Engineer: How does an antibody grip a patch crowded with arginine and lysine, with an aspartate and a few hydrophobic side chains among them? That is the problem posed by this site on an excisionase from Pseudomonadota.

The target sequence is: MSTGTAPKTYRWVKLSKHCEETGDTPDAVHARRRKRVWTDGVQCRLGPDGNLYINPEEYNTWVESQPQQLHAHAA

The starting antibody Fv is: VH: QVQLVQSGAEVKKPGASVKVSCKASGYTFTDYNIEWVRQAPRQGLEWMGEIYDENGNARLNQKFKDRVTMTRDTSTSTVYMELSSLRSEDTAVYYCARNAFHPILDYWGQGTLVTVSS VL: DIVMTQTPLSLSVTPGQPASISCRSSQSLQVSPYINKLYWYLHKPGQPPQLLIYEASNRYSGVPDRFSGSGSGTDFTLKISRVEAEDVGVYYCMQNVQLPFTFGGGTKVEIK

Predicted complex (target, then binder):
Amino acid sequence: MSTGTAPKTYRWVKLSKHCEETGDTPDAVHARRRKRVWTDGVQCRLGPDGNLYINPEEYNTWVESQPQQLHAHAA
Amino acid sequence: QVQLVQSGAEVKKPGASVKVSCKASGYTFTDYNIEWVRQAPRQGLEWMGEIYDENGNARLNQKFKDRVTMTRDTSTSTVYMELSSLRSEDTAVYYCARNAFHPILDYWGQGTLVTVSS
Amino acid sequence: DIVMTQTPLSLSVTPGQPASISCRSSQSLQVSPYINKLYWYLHKPGQPPQLLIYEASNRYSGVPDRFSGSGSGTDFTLKISRVEAEDVGVYYCMQNVQLPFTFGGGTKVEIK
């Protein structure tokens, strides 16, 4: 890690707030989960209350990534 | 309450096919994946694959990819696993289980014994 | 494929005594600083497997507090503080980091 790179935060926001702030949709998020484009505990997380939560920094990292590289990490 | 109910036991000859059903209830069927896991006698648990979207797309363990087909019927909330070209080594109890992503494999079907004998 | 190695292969335990089961993975199961995708299941004959511990250390609903999980990265442990007759069966660890999902070879726990 070079100097000047801020550490990632592990902040979780509810799916509804994420969609409101970014223009993402619940259906798109759910599809990414099922297809393993996103990994539980990285970009998204089902909370103990039954709500889905999104990590905004991991979301931004994903948006900025190269398309081909994401498929190798899905589980 | 979440429930996965599988079809009954099957006895097959080598070279035949078997199709096991798994009917889900108590949750929104299309929101979650269904995993298939088997256990041969005196062996451990082995993941076979999963069906993951409403179009019936599946991811399969490469060990089985040429012999296994997974399908789903959203109108009946039922998943099917078909294993072809059966061998004696395919004798096992076959389970379906729900993948809720957190946690995974939290609810299991009762299991379906498939016996392959000549 | 991620190889999951369990030890021991079997345990014979006096009722009321502790038991400890080890699980090692060939690759790290840690997906974030606090999350390890490692799960423990108990399989009794004639029943489907049941989830005991999710993400290394969290007890699933209804699991007695005599069960505890620990570890991170590649080394994980399941402990039973006082083994009871109902705890008899085969215990499996399983990873959910990548496909195919893989299980350890199992640890048979029995009462002597």

Analyst: Every structure and effect on binding here comes from computation, not experiment. H: and L: mark the binder's heavy and light chains, each numbered sequentially, and residues without a prefix belong to the target.

Engineer: H:H102, in CDR-H3, lies against D40, R45 and L46 and hydrogen-bonds to R45. True or false: H:H102Y changes binding very little.

Analyst: False; predicted binding deteriorates. The mutant has no reliable pose, so its contacts offer no explanation. The starting design remains the parent sequence, the best so far, on which the next swap is made.

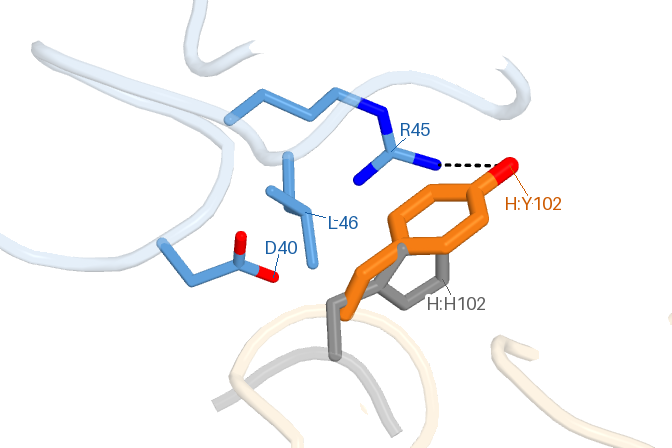
H:H102Y beside D40, R45 and L46, with the old side chain gray, the new one orange and target residues blue. In every panel, a dashed line is a polar contact in that particular model; the text goes by what most predictions agree on, which may be fewer bonds.

Engineer: L:V31, in CDR-L1, rests on V42. Tell me whether L:V31Y affects binding.

Analyst: It seems to: modelled binding weakens, and valine stays. The complex cannot be placed with confidence, so it is only a guess that the ring is too bulky.

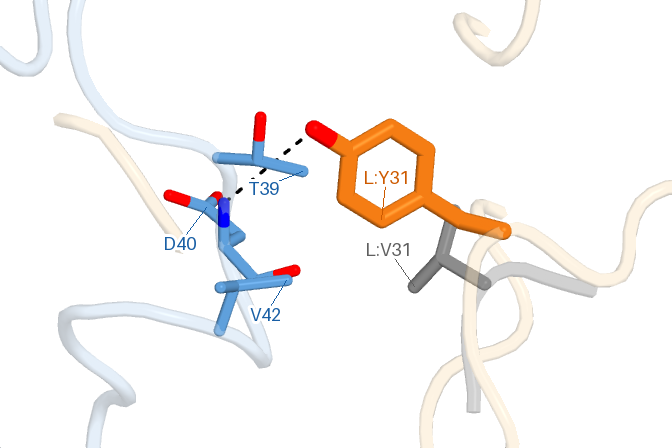
L:V31Y with target residues T39, D40 and V42.

Engineer: L:F101, in CDR-L3, sits against R36. Is complex formation favoured or disfavoured by L:F101L?

Analyst: Favoured, in the prediction, and the swap joins the parent sequence. Leucine only grazes R36, but L:N96 gains a hydrogen bond to that arginine, while H:R59 loses one to the R34 backbone. Removing the ring may let R36 reach a polar partner.

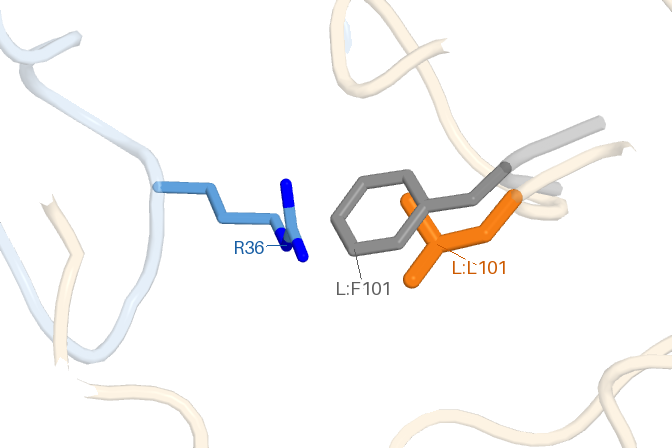
L:F101L with target residue R36.

Engineer: Take that partner, L:N96 in CDR-L3, with its bond to R36. True or false: L:N96Q makes little difference.

Analyst: False; computed binding deteriorates sharply, and no dependable pose emerges. Glutamine offers the same amide one carbon farther out, which suggests that the bond depends on precise reach. Asparagine stays.

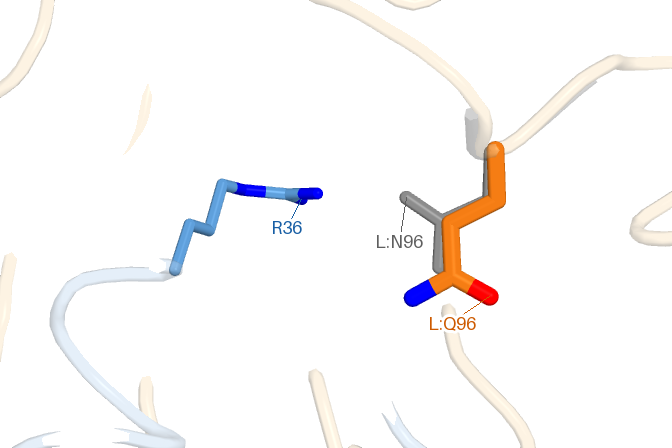
L:N96Q near R36, with the mutant laid onto the earlier design's pose.

Engineer: On the heavy chain, H:F101 in CDR-H3 contacts the helical residues R33 and R34. Does H:F101K affect binding?

Analyst: It seems to: predicted binding weakens, so phenylalanine is kept. Lysine touches R33 and hydrogen-bonds to its backbone, but brings a positive charge near R36. Elsewhere, L:V31 gains contact with G41 and H:N33 stops packing against R34. Repulsion plausibly outweighs the new bond.

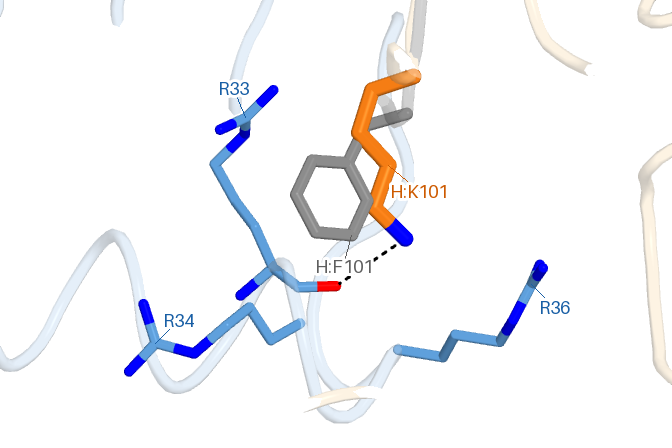
H:F101K with target residues R33, R34 and R36.

Engineer: H:Y52, in CDR-H2, leans on R34 and K35. Does H:Y52W favour or disfavour the complex?

Analyst: Neither; modelled formation is about the same. Tryptophan touches the same residues, so its larger ring apparently adds nothing useful. The parent sequence keeps tyrosine.

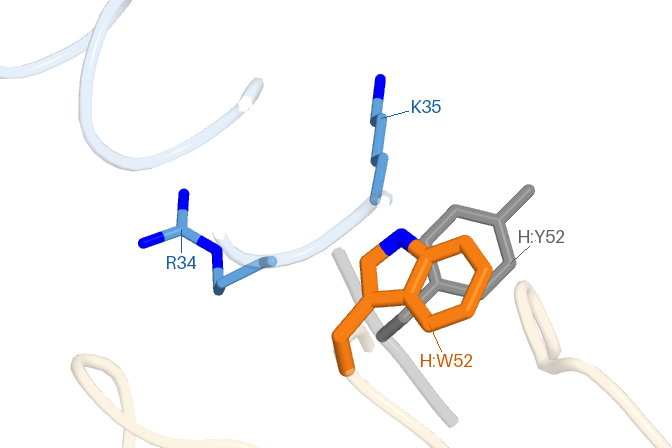
H:Y52W with target residues R34 and K35.

Engineer: H:P103, in CDR-H3, has no consistent contact with the target. True or false: H:P103D leaves binding much as it is.

Analyst: False; predicted binding improves, and the swap is carried forward. The aspartate sits near D40, a like charge, which hardly explains a gain. However, H:F101 shifts from R34 to L46, the H:D31 backbone hydrogen-bonds to R33, and H:D53 meets K35. Replacing proline with aspartate may let the loop settle differently.

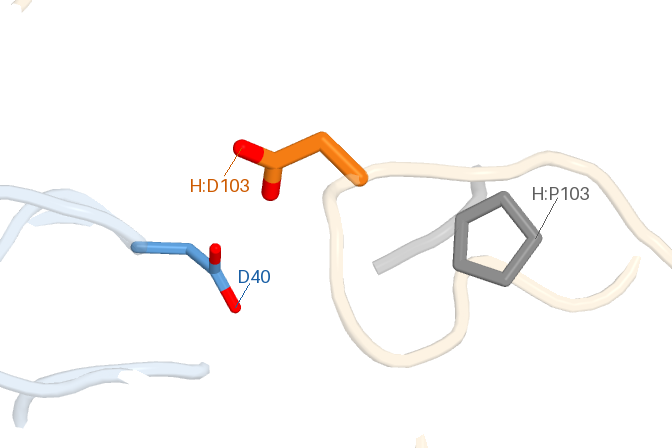
H:P103D near D40, with the old binder laid onto the new pose.

Engineer: H:E35, in CDR-H1, forms a salt bridge with R36. Tell me whether H:E35D matters for binding.

Analyst: It doesn't appear to in the prediction, and glutamate stays. The shorter acid scarcely reaches R36, H:D53 leaves K35, and the H:H102 backbone loses a hydrogen bond to D40. Perhaps H:E50, which also pairs with R36, makes the shortening tolerable.

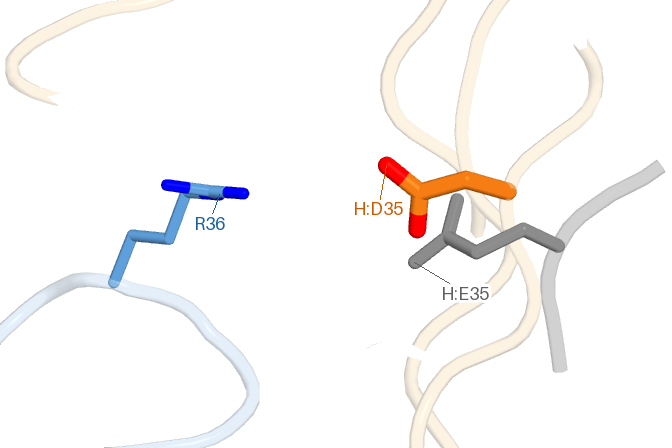
H:E35D with target residue R36.

Engineer: L:V31 now touches both T39 and V42 in a target loop. Is the complex favoured or disfavoured by L:V31L?

Analyst: Disfavoured, as computed, so the swap is dropped. Leucine keeps T39 but loses V42. Both side chains are hydrophobic, so valine's compact shape probably matters.

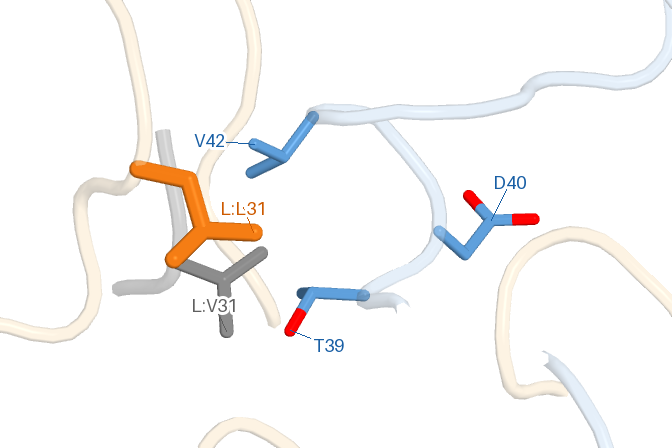
L:V31L with target residues T39, D40 and V42.

Engineer: H:E50, in CDR-H2, makes the other salt bridge to R36. True or false: H:E50W has little effect.

Analyst: False; expected binding deteriorates greatly, and the parent sequence stands. There is no trustworthy pose to inspect, but the swap removes a countercharge for R36 and adds considerable bulk. Either could be responsible.

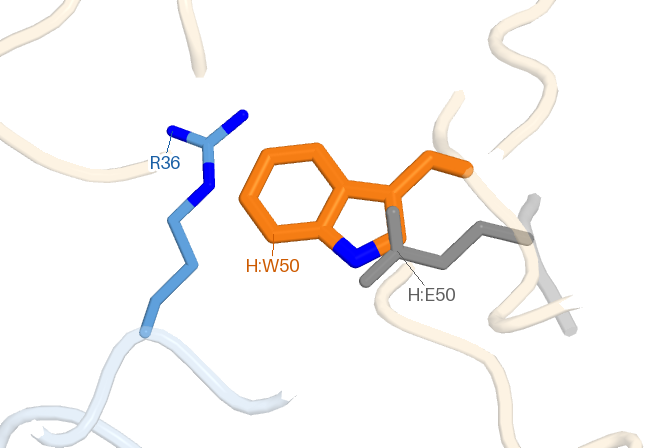
H:E50W with target residue R36.

Engineer: L:K37, in CDR-L1, lies against D40, forms a salt bridge with it and hydrogen-bonds to its backbone, though it is also near the positive R45. Does L:K37H alter binding?

Analyst: It seems to: modelled binding weakens. Histidine keeps the packing and backbone bond but loses the salt bridge. H:R59 gains contact with R36, and H:D31 loses its bond to R33. Like charges no longer meet at R45 or between H:D103 and D40, yet that relief apparently cannot repay the lost ion pair. Lysine stays.

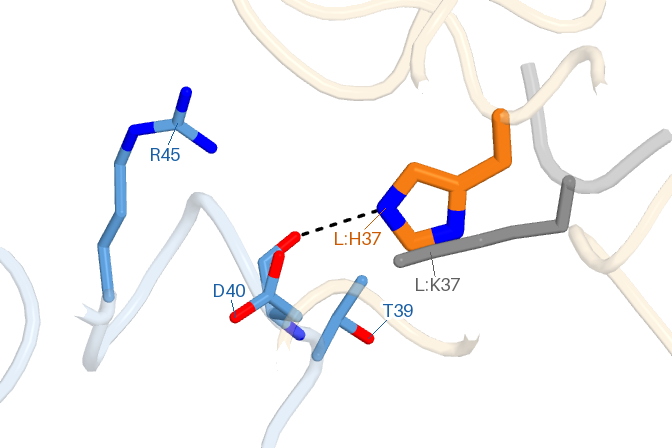
L:K37H with target residues T39, D40 and R45.

Engineer: H:R59, in CDR-H2, touches K35 and hydrogen-bonds to its backbone, close to the like charge of R36. Does H:R59F favour or disfavour complex formation?

Analyst: It is predicted to disfavour it strongly, so arginine remains. Phenylalanine finds no lasting contact. The H:D31 bond to R33 also goes, as does the packing of H:N33 against R34 and H:D53 against K35. Arginine may help seat the heavy chain along this helix.

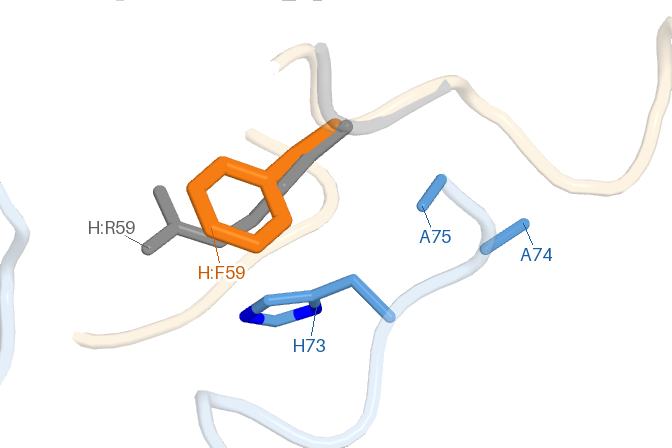
H:R59F with target residues H73, A74 and A75, with the old binder laid onto the new pose.

Engineer: L:E55, in CDR-L2, forms a salt bridge with R45 while sitting near the acidic D40. True or false: L:E55K hardly changes binding.

Analyst: False; predicted binding deteriorates severely, and the mutant is set aside. Its pose is uncertain, but reversing the charge would probably turn attraction to R45 into repulsion, in a spot where L:K37 already serves D40.

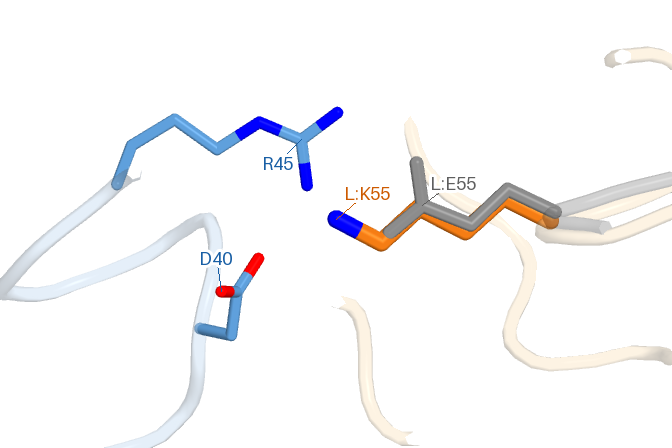
L:E55K near D40 and R45, with the mutant laid onto the earlier design's pose.

Engineer: In the current parent sequence, H:H102 contacts R45 and L46, hydrogen-bonds to D40 and R45, and also bonds to D40 through its backbone. Tell me whether H:H102Y affects binding here.

Analyst: It seems to: computed binding improves, and tyrosine is adopted. It keeps the backbone bond to D40 and the packing, and trades histidine's side-chain bonds for one to the backbone of L46, in a target strand. H:D31 loses its bond to R33. The same swap was unfavourable at the start, so L:F101L/H:P103D presumably positions the loop to use tyrosine's reach, though neither swap can be credited alone.

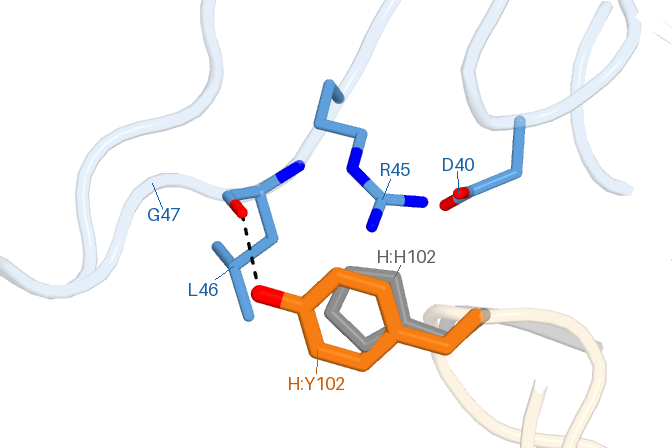
H:H102Y with target residues D40, R45, L46 and G47.

Engineer: H:N55, in CDR-H2, makes no stable contact with the target. Is the complex favoured or disfavoured by H:N55D?

Analyst: Favoured, as modelled, and the swap enters the parent sequence. Aspartate forms a salt bridge with K35. H:D53 and H:R59 give up packing against K35, as does H:N33 against R34, so a complementary charge at nearly unchanged size seems worth more than those contacts.

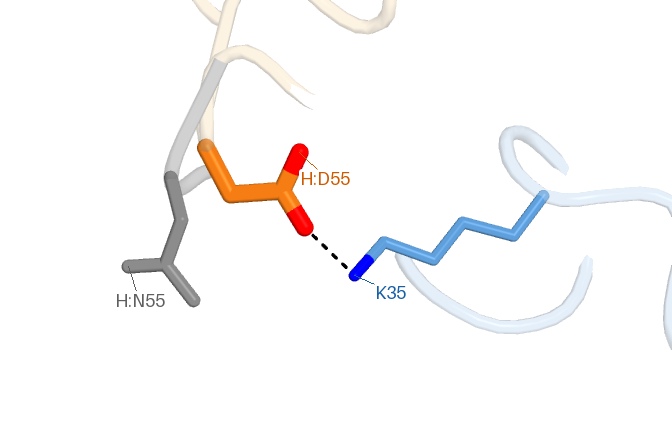
H:N55D with target residue K35.

Engineer: H:D103 still sits near the like charge of D40. True or false: H:D103H changes binding very little.

Analyst: False; predicted binding deteriorates markedly, and aspartate stays. Histidine holds no steady contact. H:F101 moves from L46 back to R34, H:Y102 loses its bond to L46, and L:V31 leaves T39. A new bond from H:Y52 to the K35 backbone and contact between H:E54 and R34 do not compensate. This suggests that aspartate itself supports the loop's arrangement, beyond simply replacing proline.

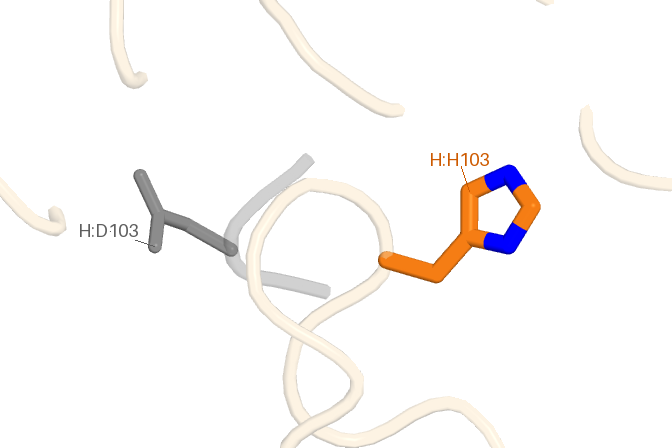
H:D103H with the old binder laid onto the new pose and no target residue close enough to draw.

Engineer: L:V31 continues to rest on T39 and V42. Does L:V31H affect binding?

Analyst: It seems to: expected binding weakens greatly, so valine is retained. Histidine touches both residues too, so the contacts don't explain the loss. Tyrosine, leucine and histidine are all larger than valine, which hints at limited room.

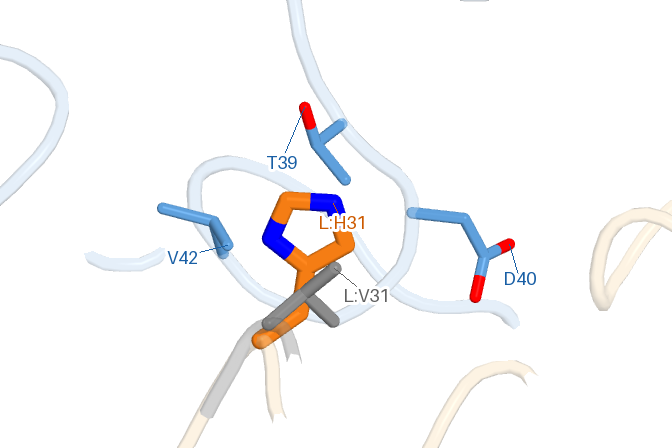
L:V31H with target residues T39, D40 and V42.

Engineer: H:R59 by now only brushes K35. Is complex formation favoured or disfavoured by H:R59L?

Analyst: Disfavoured, in the prediction, and arginine stays. Leucine makes glancing contact with K35 and R36, while the H:D31 backbone and H:Y52 gain hydrogen bonds to R34 and H:N33 packs against it again. Those gains leave the result unexplained, although both hydrophobic replacements fare worse than arginine.

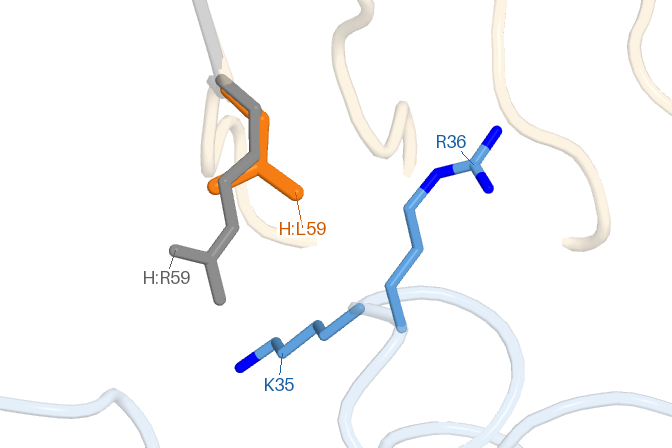
H:R59L near K35 and R36, with the old binder laid onto the new pose.

Engineer: Which design comes out best overall?

Analyst: The one carrying H:N55D/H:H102Y/H:P103D/L:F101L. It is predicted to bind far better than the start, with moderate confidence in its modelled interface.

Its sequence is: VH: QVQLVQSGAEVKKPGASVKVSCKASGYTFTDYNIEWVRQAPRQGLEWMGEIYDEDGNARLNQKFKDRVTMTRDTSTSTVYMELSSLRSEDTAVYYCARNAFYDILDYWGQGTLVTVSS VL: DIVMTQTPLSLSVTPGQPASISCRSSQSLQVSPYINKLYWYLHKPGQPPQLLIYEASNRYSGVPDRFSGSGSGTDFTLKISRVEAEDVGVYYCMQNVQLPLTFGGGTKVEIK

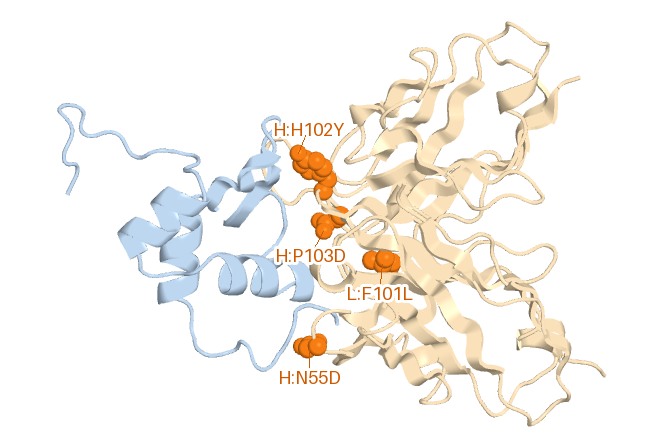
The whole final complex, with the target pale blue, the binder pale orange and side chains that differ from the start as orange spheres.

Engineer: What does this target want from a binder?

Analyst: The predictions favour acids facing its basic residues: H:D55 for K35, H:E50 and the more tolerant H:E35 for R36, and L:E55 for R45. D40 prefers a positive partner, L:K37. Around R36, they also favour the short amide of L:N96 and leucine over phenylalanine at L:101.

For packing, they favour aromatic rings, with H:F101 against H30, R33 and L46, and tyrosine or tryptophan at H:52 against K35. H:Y102 adds a bond to the L46 backbone, but its benefit appears only in the background containing L:L101 and H:D103. Compact L:V31 suits T39 and V42.

They argue against lysine at H:101 or L:55, tryptophan at H:50, larger side chains at L:31 or L:96, and hydrophobic replacements for H:R59. They also favour keeping H:D103 despite the nearby D40, probably for the way it arranges its neighbours.